The binder covers a patch of the periplasmic mercury ion-binding protein where several loops meet helical segments and a short stretch of strand. The surface mixes aromatic and aliphatic side chains with acidic and basic ones. The binder is an antibody Fv, numbered sequentially along each chain. All structures and outcomes here are computed, so experiments might show something different.

Target sequence: MNTRLFGFAVLLSSFLFTPVAYSATQTVTLGVPDMYCEVCPITVKKSLVKVPGVSKVNVSLESKEAVVTFDDAKTNVSLLMDATKNAGYPSTVKPPRGK

Starting design: VH: QVQLQESGPGLVKPSETLSLTCTVSGYSITSKGAWNWIRQPFGKGLEWMGYIDFSGSTKFNPSLKNRVTISRDTSKNQFSLKLSSVTAADTAVYYCARTNSYGALDYWGQGTTVTVSS VL: DIQMTQSPSSLSASVGDRVTITCRASQDINNRLNWYQQKPGKAPKLLIYYASSLQSGVPSRFSGSGSGTDYTFTISSLQPEDIATYFCQQNIGGTWTFGGGTKLEIK

Folding the sequences together gives this model.
Amino acid sequence: MNTRLFGFAVLLSSFLFTPVAYSATQTVTLGVPDMYCEVCPITVKKSLVKVPGVSKVNVSLESKEAVVTFDDAKTNVSLLMDATKNAGYPSTVKPPRGK
Amino acid sequence: QVQLQESGPGLVKPSETLSLTCTVSGYSITSKGAWNWIRQPFGKGLEWMGYIDFSGSTKFNPSLKNRVTISRDTSKNQFSLKLSSVTAADTAVYYCARTNSYGALDYWGQGTTVTVSS
Amino acid sequence: DIQMTQSPSSLSASVGDRVTITCRASQDINNRLNWYQQKPGKAPKLLIYYASSLQSGVPSRFSGSGSGTDYTFTISSLQPEDIATYFCQQNIGGTWTFGGGTKLEIK
């Protein structure tokens, strides 16, 4: 039991100092087909910028897309899509443009 | 000056397809915004049926249960409504209307009455 | 669908009166709220868009206010030609609904 008690204490130290979840800046393109008017992007942008962890939002009426830059430790794509849906603009994940 | 005018049959038999056309003058239907169909049963409120927007994308009122199709002919500057499987409940005045840059309905046709009767 | 509850359903007022009509949305519509006037036998006419913006050519006695779920339409001094039914309408997203209308009569 003697050497295992030392190992147990070290493991408890490791759990108390568990590595901070590593965050990464992510970018996602959301399709927002229900944008039909010039002010529609304003509502979509407002819904996304208030989500904690979002740092940049670009919304285009012409392509009907929102490009969102976010911290994946604070939010995720599902929460971003919920935000646009709750603002009246359901969205879907799109592949990145132009390859 | 922007003008919209509805045209089509005023009488449609039950179970058939109602078909209307809106002719637009003084503004291109491919300019930003949306081109809408709205109806009003006699003595009742307004019901939005759907739109076709500047890009050709469509959206329909889900209460109409997929009976609505909206299309356009950009060469004639026209957009059209088809409503399938009509019943007496579809008797109404039908309007076409344009949105402004804020999506509000700023120009309307005069309306056309469609009666569904056997 | 976003439900629009408009009140009152009818009202009667005298020339010169201040008239107020309200609309409540079942959820936040982010000022995407429009007001229309419909005179008997005519198509609706846009008066107010984006909650408070006055449409070109509309008299300044008409105004709109509100935010979130609660919106108000006001006629500051009622005129004889204001006999009509008034409708609110939300246009957030791609599925639109109208209020039930307010029939305004002049005493």
């Amino acid at each position: 039991m003697n050497t295992r008690l030392f190992g147990f204490a070290v493991l408890l130290s490791s759990f108390l100092f568990t590595p901070v979840a590593y965050s990464a800046t992510q970018t996602v393109t959301l399709g927002v087909p229900d944008m039909y008017c010039e002010v529609c992007p304003i509502t979509v942008k407002k819904s996304l910028v208030k989500v904690p962890g979002v740092s940049k939002v670009n919304v285009s009426l012409e392509s009907k897309e929102a490009v969102v830059t976010f911290d994946d430790a604070k939010t995720n794509v599902s929460l971003l899509m919920d935000a646009t849906k709750n603002a009246g603009y359901p969205s879907t994940v799109k592949p990145p443009r132009g390859k | 000056q922007v003008q919209l005018q509805e045209s089509g049959p005023g009488l449609v038999k039950p179970s058939e397809t109602l078909s209307l056309t809106c002719t637009v003058s003084g503004y291109s239907i491919t300019s930003k915004g949306a081109w809408n169909w709205i109806r009003q049963p006699f003595g009742k409120g307004l019901e939005w049926m759907g739109y076709i927007d500047f890009s050709g994308s469509t959206k329909f009122n889900p209460s109409l249960k997929n009976r609505v199709t909206i299309s356009r002919d950009t060469s004639k500057n026209q957009f059209s409504l088809k409503l399938s499987s009509v019943t007496a409940a579809d008797t109404a005045v039908y309007y076409c209307a344009r949105t402004n840059s804020y999506g509000a309905l700023d120009y309307w046709g005069q309306g056309t009455t469609v009666t569904v009767s056997s | 669908d976003i439900q629009m509850t408009q009140s009152p359903s009818s009202l009667s007022a005298s020339v010169g009166d201040r008239v107020t009509i309200t609309c409540r949305a079942s959820q936040d519509i982010n000022n995407r709220l429009n007001w229309y006037q419909q005179k008997p036998g005519k198509a609706p006419k846009l008066l107010i868009y984006y909650a408070s913006s006055l449409q070109s050519g509309v008299p300044s006695r008409f105004s709109g206010s509100g935010s979130g779920t609660d919106y108000t339409f006001t006629i500051s001094s009622l005129q004889p030609e204001d006999i009509a039914t008034y409708f609110c309408q939300q246009n957030i997203g791609g599925t639109w609904t109208f209020g039930g209308g307010t029939k305004l009569e002049i005493k």

At the start, target Y36 is surrounded by heavy A34, Y51, F54 and T99 and light R32, N91 and W96. Each variant is compared with its parent, the best design up to that point.

The first variant combines heavy D53N with light I92L. In the parent, D53 in CDR-H2 forms a salt bridge with target K64, and I92 in CDR-L3 rests against target A87. Binding-wise, the variant is predicted to be severely impaired. It cannot be placed reliably on the target, so its contacts are unknown. Removing the charge opposite K64 is a plausible cause, although the leucine may contribute.

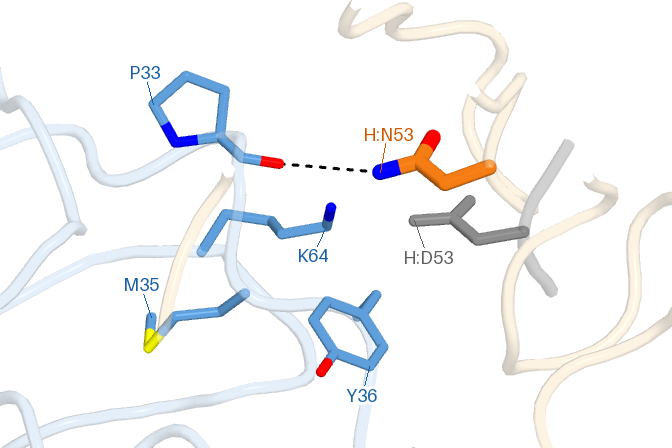
Heavy D53N near target P33, M35, Y36 and K64, with the old side chain in gray, the new one in orange and target residues in blue. The close-ups each come from a single predicted structure, whose polar contacts are dashed; the text goes by what most predictions agree on, which may be fewer bonds.

Heavy K59M and G103S come with light I92V and W96Q. K59 pairs with target D34, G103 grazes target Y36 and C37, I92 meets target A87, and W96 lies against Y36. The predicted outcome for target engagement is a large loss. No dependable structure emerges, but the swaps remove both a charge partner for D34 and an aromatic wall beside Y36, and either could matter.

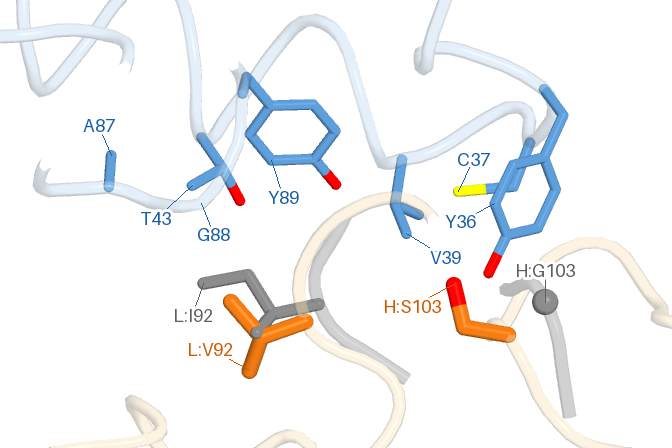
Light I92V and heavy G103S with target Y36, C37, A87 and nearby residues.

Light I92E and G93F alter neighbors in CDR-L3, where I92 touches target A87 and the G93 backbone hydrogen-bonds to target Y89. The computed verdict is an impaired binder. E92 only brushes the target, and F93 lies on target A87 and G88 without the bond to Y89. Light R32 exchanges its bonds to target Y36 and Y89 for one to T43, and light N91 loses its backbone bond to Y36. New contacts from heavy D53 and S55 apparently do not compensate for this disturbed network.

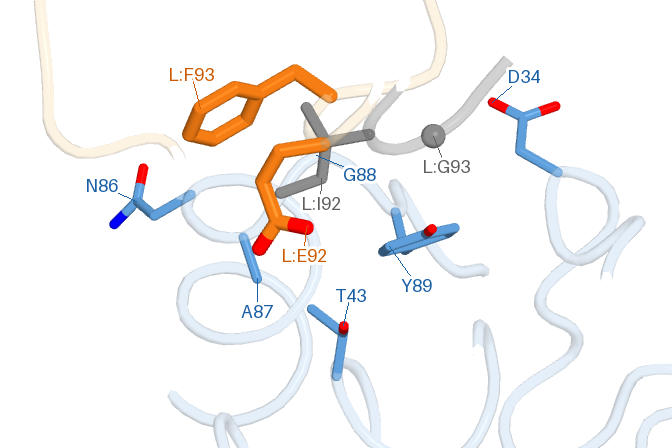
Light G93F and I92E with target T43, A87, G88 and Y89.

The next variant carries heavy S101P and Y102K with light R32F and G93Y. In CDR-H3, S101 makes backbone-to-backbone hydrogen bonds with target E38 and V39, and Y102 leans on V39. Light R32 bonds to target Y36 and Y89, and G93 to Y89. In binding terms, the modelled variant is far weaker. Its placement is uncertain, but phenylalanine cannot supply the arginine's hydrogen bonds, and tyrosine may crowd the glycine site.

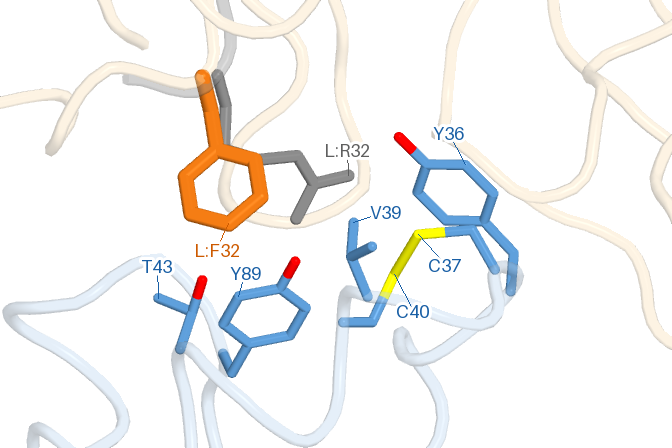
Light R32F, laid onto the parent's pose, near target Y36, V39, T43 and Y89.

Heavy K59P and light W96I replace the partner of target D34 and a ring beside target Y36. The expected effect on engagement is a large loss. No trustworthy pose is available to explain it. Proline removes the charge and may distort the backbone, while isoleucine offers Y36 less surface than tryptophan.

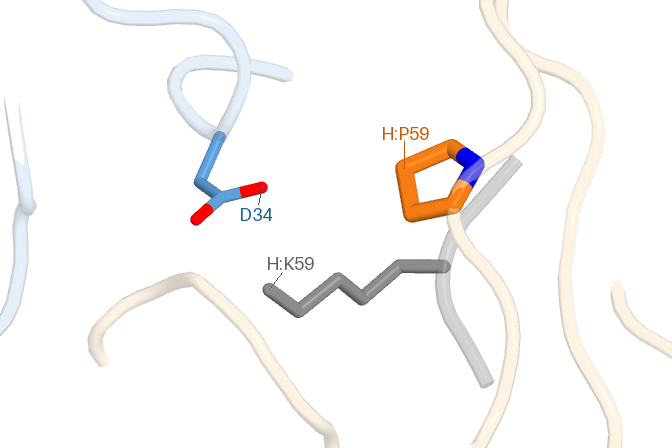
Heavy K59P beside target D34.

Heavy D53A and Y102F accompany light N30Q and G93R. The old residues respectively pair with target K64, rest on target V39, skim target T43 and bond to target Y89. The predicted verdict is a greatly impaired binder. The complex is too uncertain to read, though the missing acid and the enlarged glycine site both echo earlier losses.

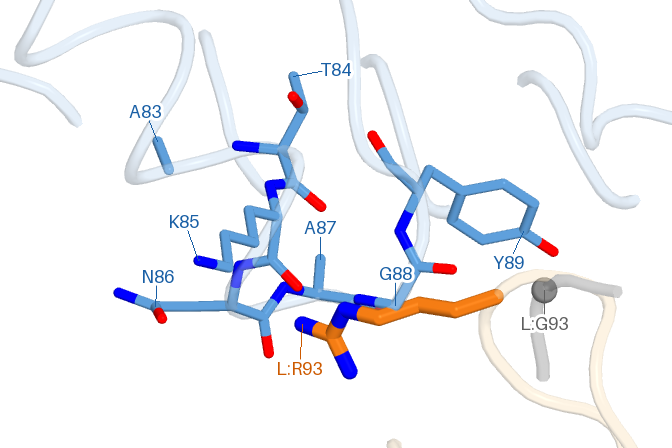
Light G93R, laid onto the parent's pose, beside target residues A83 through Y89.

Heavy F54M, S57G and K59V are joined by light G94Q. F54 contacts target Y36, L61 and K64, and K59 pairs with target D34. S57 lightly touches target K64, as G94 does target D34 and G88. Binding is predicted to be strongly impaired. Without a reliable pose the cause stays open, but CDR-H2 gives up a ring and a charge together, which may weaken its hold.

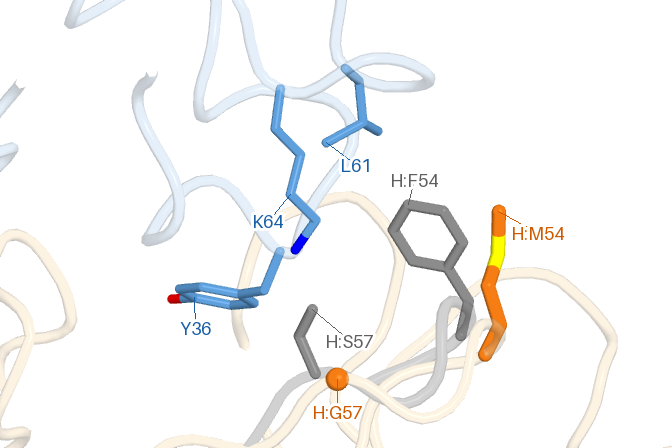
Heavy F54M and S57G, laid onto the parent's pose, with target Y36, L61 and K64.

Another variant combines heavy K32G and K59N with light I92E and G93Y. K32 in CDR-H1 lies along target L61, and the others contact target D34, A87 and Y89, respectively. The computed outcome for engagement is a steep loss. No bound arrangement is well supported. The light swaps resemble the earlier I92E and G93F pair, and removing both lysines may compound that damage.

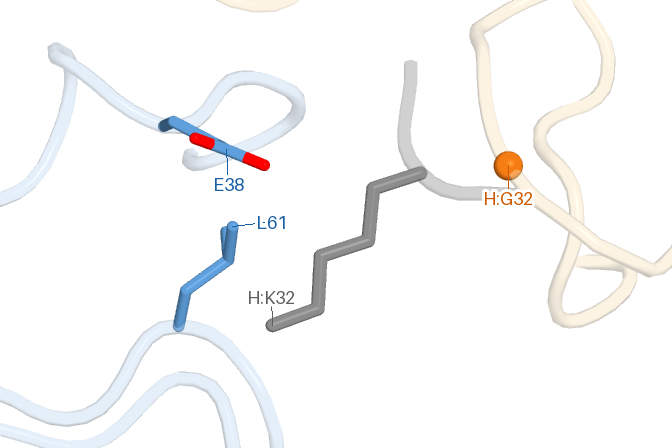
Heavy K32G, laid onto the parent's pose, near target E38 and L61.

Heavy K32R and S101P come with light Q27R and N91T, still on the starting design. K32 touches target L61, S101 bonds to the backbone of target E38 and V39, Q27 grazes target N86, and N91 bonds to target Y36 through backbone and side chain. The modelled verdict is an improved binder, and all four swaps enter the new parent.

Heavy R32 keeps the L61 contact and adds salt bridges to target E38 and E62. Light R27 lies against N86 and bonds to its backbone. P101 retains the backbone bond to E38, and T91 retains only its backbone bond to Y36. The reach of the arginines probably helps, and proline may stiffen CDR-H3, but no swap is isolated.

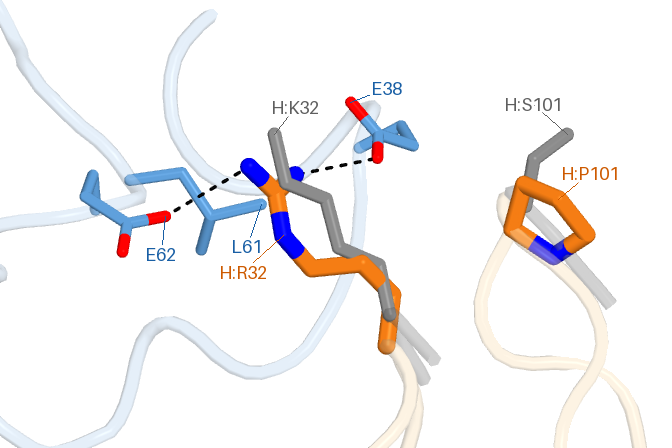
Heavy S101P and K32R with target E38, L61 and E62.

Heavy R32K and S55I replace the arginine that bridges target E38 and E62 and a serine that hydrogen-bonds to target K64. As to binding, the variant is predicted to be impaired. K32 keeps the E62 salt bridge but merely touches E38, and I55 meets K64 without a hydrogen bond. Light R32 also shifts from target Y36 and Y89 to V39 and T43. Trading polar bonds for simple packing probably suits this charged patch poorly.

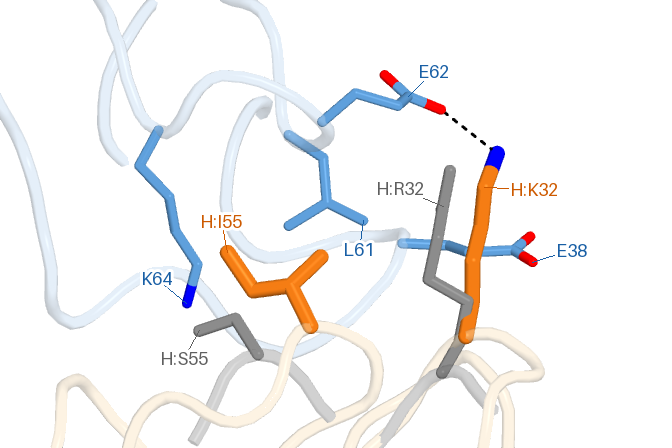
Heavy R32K and S55I with target E38, L61, E62 and K64.

Light T91G and W96F both border target Y36, which bonds to the T91 backbone and rests against W96. The predicted outcome for engagement is an improvement, and this variant becomes the parent. G91 preserves the backbone bond and F96 the ring contact, while heavy F54 no longer lies against Y36. These contacts do not explain the gain, although a smaller ring may let Y36 settle more comfortably.

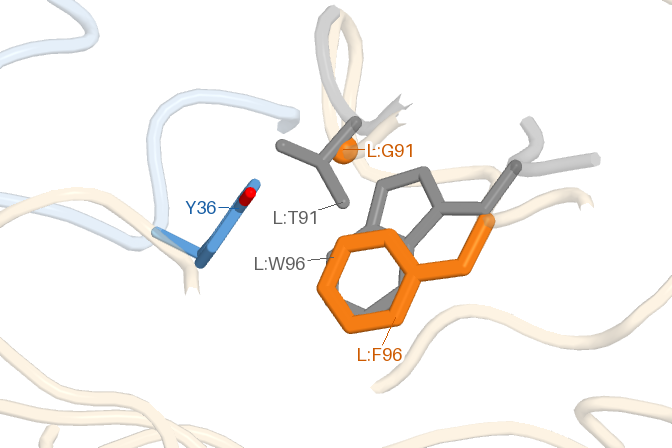
Light T91G and W96F around target Y36.

Heavy T99P is paired with light R32Y. T99 sits against target Y36, while light R32 bonds to target Y36 and Y89 and touches V39. The computed verdict is a weaker binder. Y32 bonds to target T43 and lies against T43 and Y89, but P99 has no stable contact with the target. Light N30 and I92 shift their contacts, and heavy R32 loses its salt bridge to target E38. The proline may reshape CDR-H3 beside Y36, though either swap could be responsible.

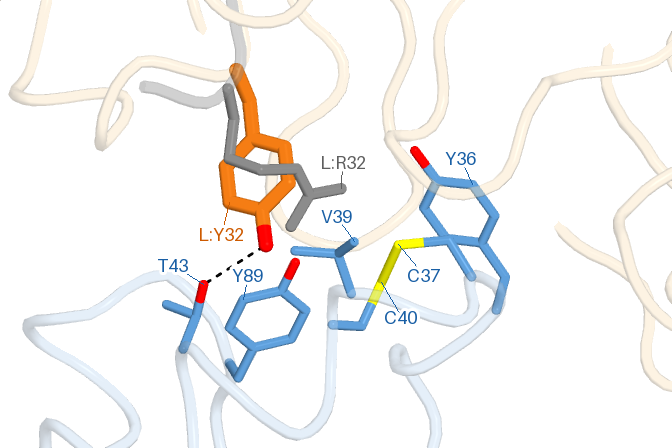
Light R32Y near target Y36, V39, T43 and Y89.

Heavy Y102L and light G93Y replace the ring on target V39 and the glycine bonded to target Y89. Binding-wise, the variant is expected to be greatly impaired. L102 scarcely reaches V39, Y93 rests on target A87 and G88 without the Y89 bond, and light N30 loses a bond to target T43. As with light F93, extra packing seems a poor exchange for the backbone bond, and reduced coverage of V39 may add to the cost.

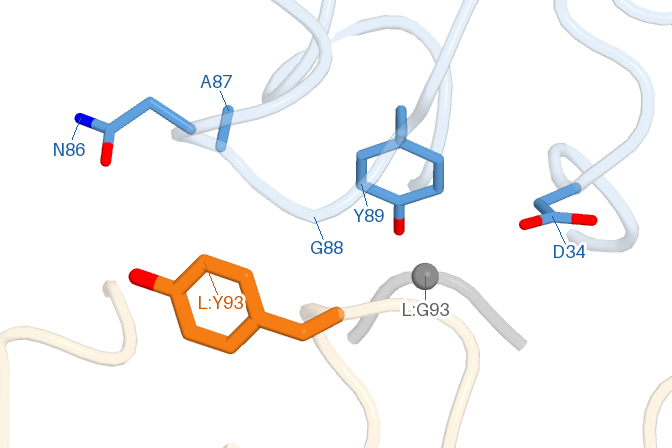
Light G93Y with target D34, N86, A87, G88 and Y89.

Light R32Y now comes with light G91T. In the parent, light R32 bonds to target Y36 and Y89, and G91 bonds to Y36 through its backbone. The modelled outcome for engagement is an improvement, and both swaps carry forward. Y32 hydrogen-bonds to target T43, Y89 and the V39 backbone, with its ring against T43 and Y89. T91 adds a side-chain bond to Y36. Light I92 gains contact with target G88, while light N30 loses its T43 bond.

Tyrosine offers both a ring and a hydroxyl, which appears to suit this partly polar surface. Its earlier loss may therefore reflect heavy T99P, the absence of light T91, or both.

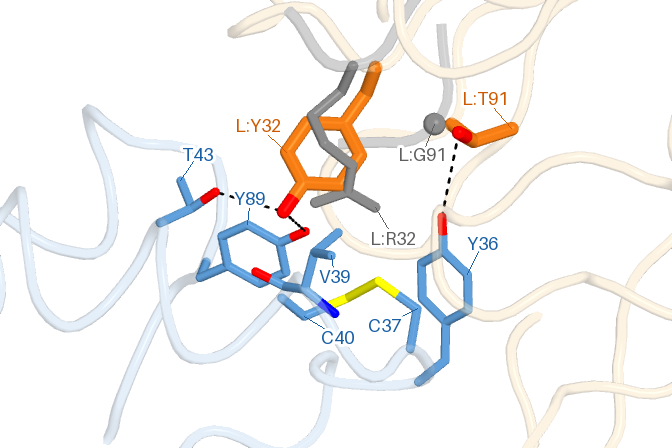
Light R32Y and G91T with target Y36, V39, T43 and Y89.

Heavy Y51N and T99I change residues that both lie against target Y36. The predicted verdict is a roughly equivalent binder, and the parent is retained. I99 keeps the Y36 contact, but N51 and heavy A34 lose it. Heavy K59 gives up its salt bridge to target D34 and sits near the like charge of target K64. The contacts do not explain why this costs so little; the more hydrophobic isoleucine may compensate.

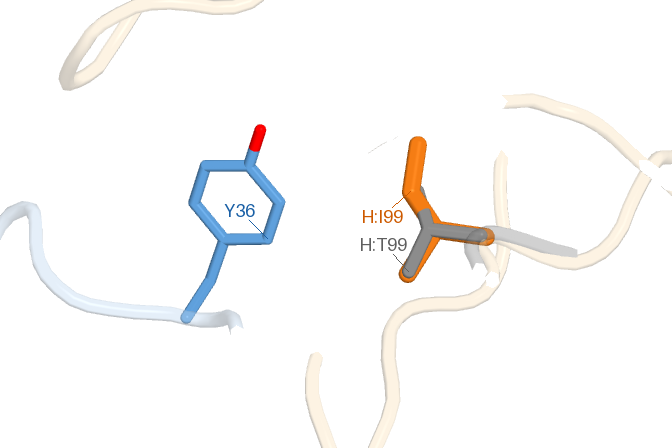
Heavy T99I beside target Y36.

The best design overall is the variant made by light R32Y and G91T. It differs from the start by heavy K32R and S101P and light Q27R, R32Y, N91T and W96F. Its predicted binding is far better than that of the starting design, and its interface is modelled with confidence.

Final design: VH: QVQLQESGPGLVKPSETLSLTCTVSGYSITSRGAWNWIRQPFGKGLEWMGYIDFSGSTKFNPSLKNRVTISRDTSKNQFSLKLSSVTAADTAVYYCARTNPYGALDYWGQGTTVTVSS VL: DIQMTQSPSSLSASVGDRVTITCRASRDINNYLNWYQQKPGKAPKLLIYYASSLQSGVPSRFSGSGSGTDYTFTISSLQPEDIATYFCQQTIGGTFTFGGGTKLEIK

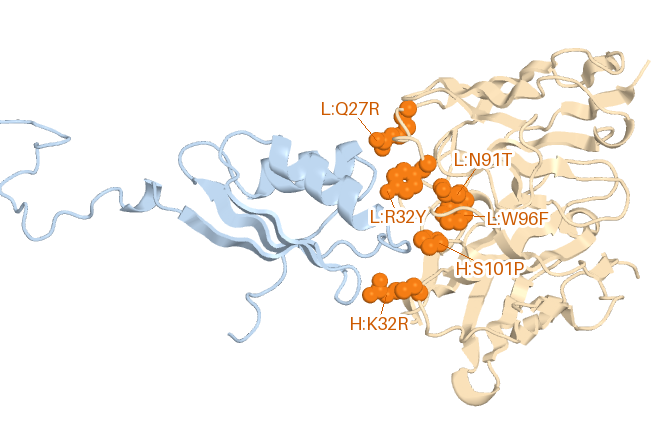
The final complex, with the target in pale blue, the binder in pale orange and side chains that differ from the start as orange spheres.

The predictions favor a binder that encloses target Y36 and hydrogen-bonds to target Y89, although every preference is inferred from combined swaps. Around Y36, they favor an aromatic residue at light 96, with phenylalanine in the best design, and packing from threonine or possibly isoleucine at heavy 99. Light 91 supplies a backbone bond with either glycine or threonine, and threonine can add a side-chain bond. Near target Y89 and T43, they favor light Y32 together with T91, isoleucine at light 92 and glycine at light 93.

Further out, the favored residues are arginine at heavy 32 against target E38 and L61, arginine at light 27 reaching target N86, and aspartate at heavy 53 opposite target K64. Rings at heavy 54 and 102 cover target L61 and V39, and proline at heavy 101 is compatible with backbone pairing to target E38 and V39. Lysine at heavy 59 is the safer choice, since every variant replacing it fares far worse, yet its salt bridge to target D34 can disappear without a net penalty.

The predictions most consistently disfavor bulky side chains at light 93. They also count against combinations that neutralize heavy D53, remove the ring at light 96 or heavy 102, or put proline at heavy 99.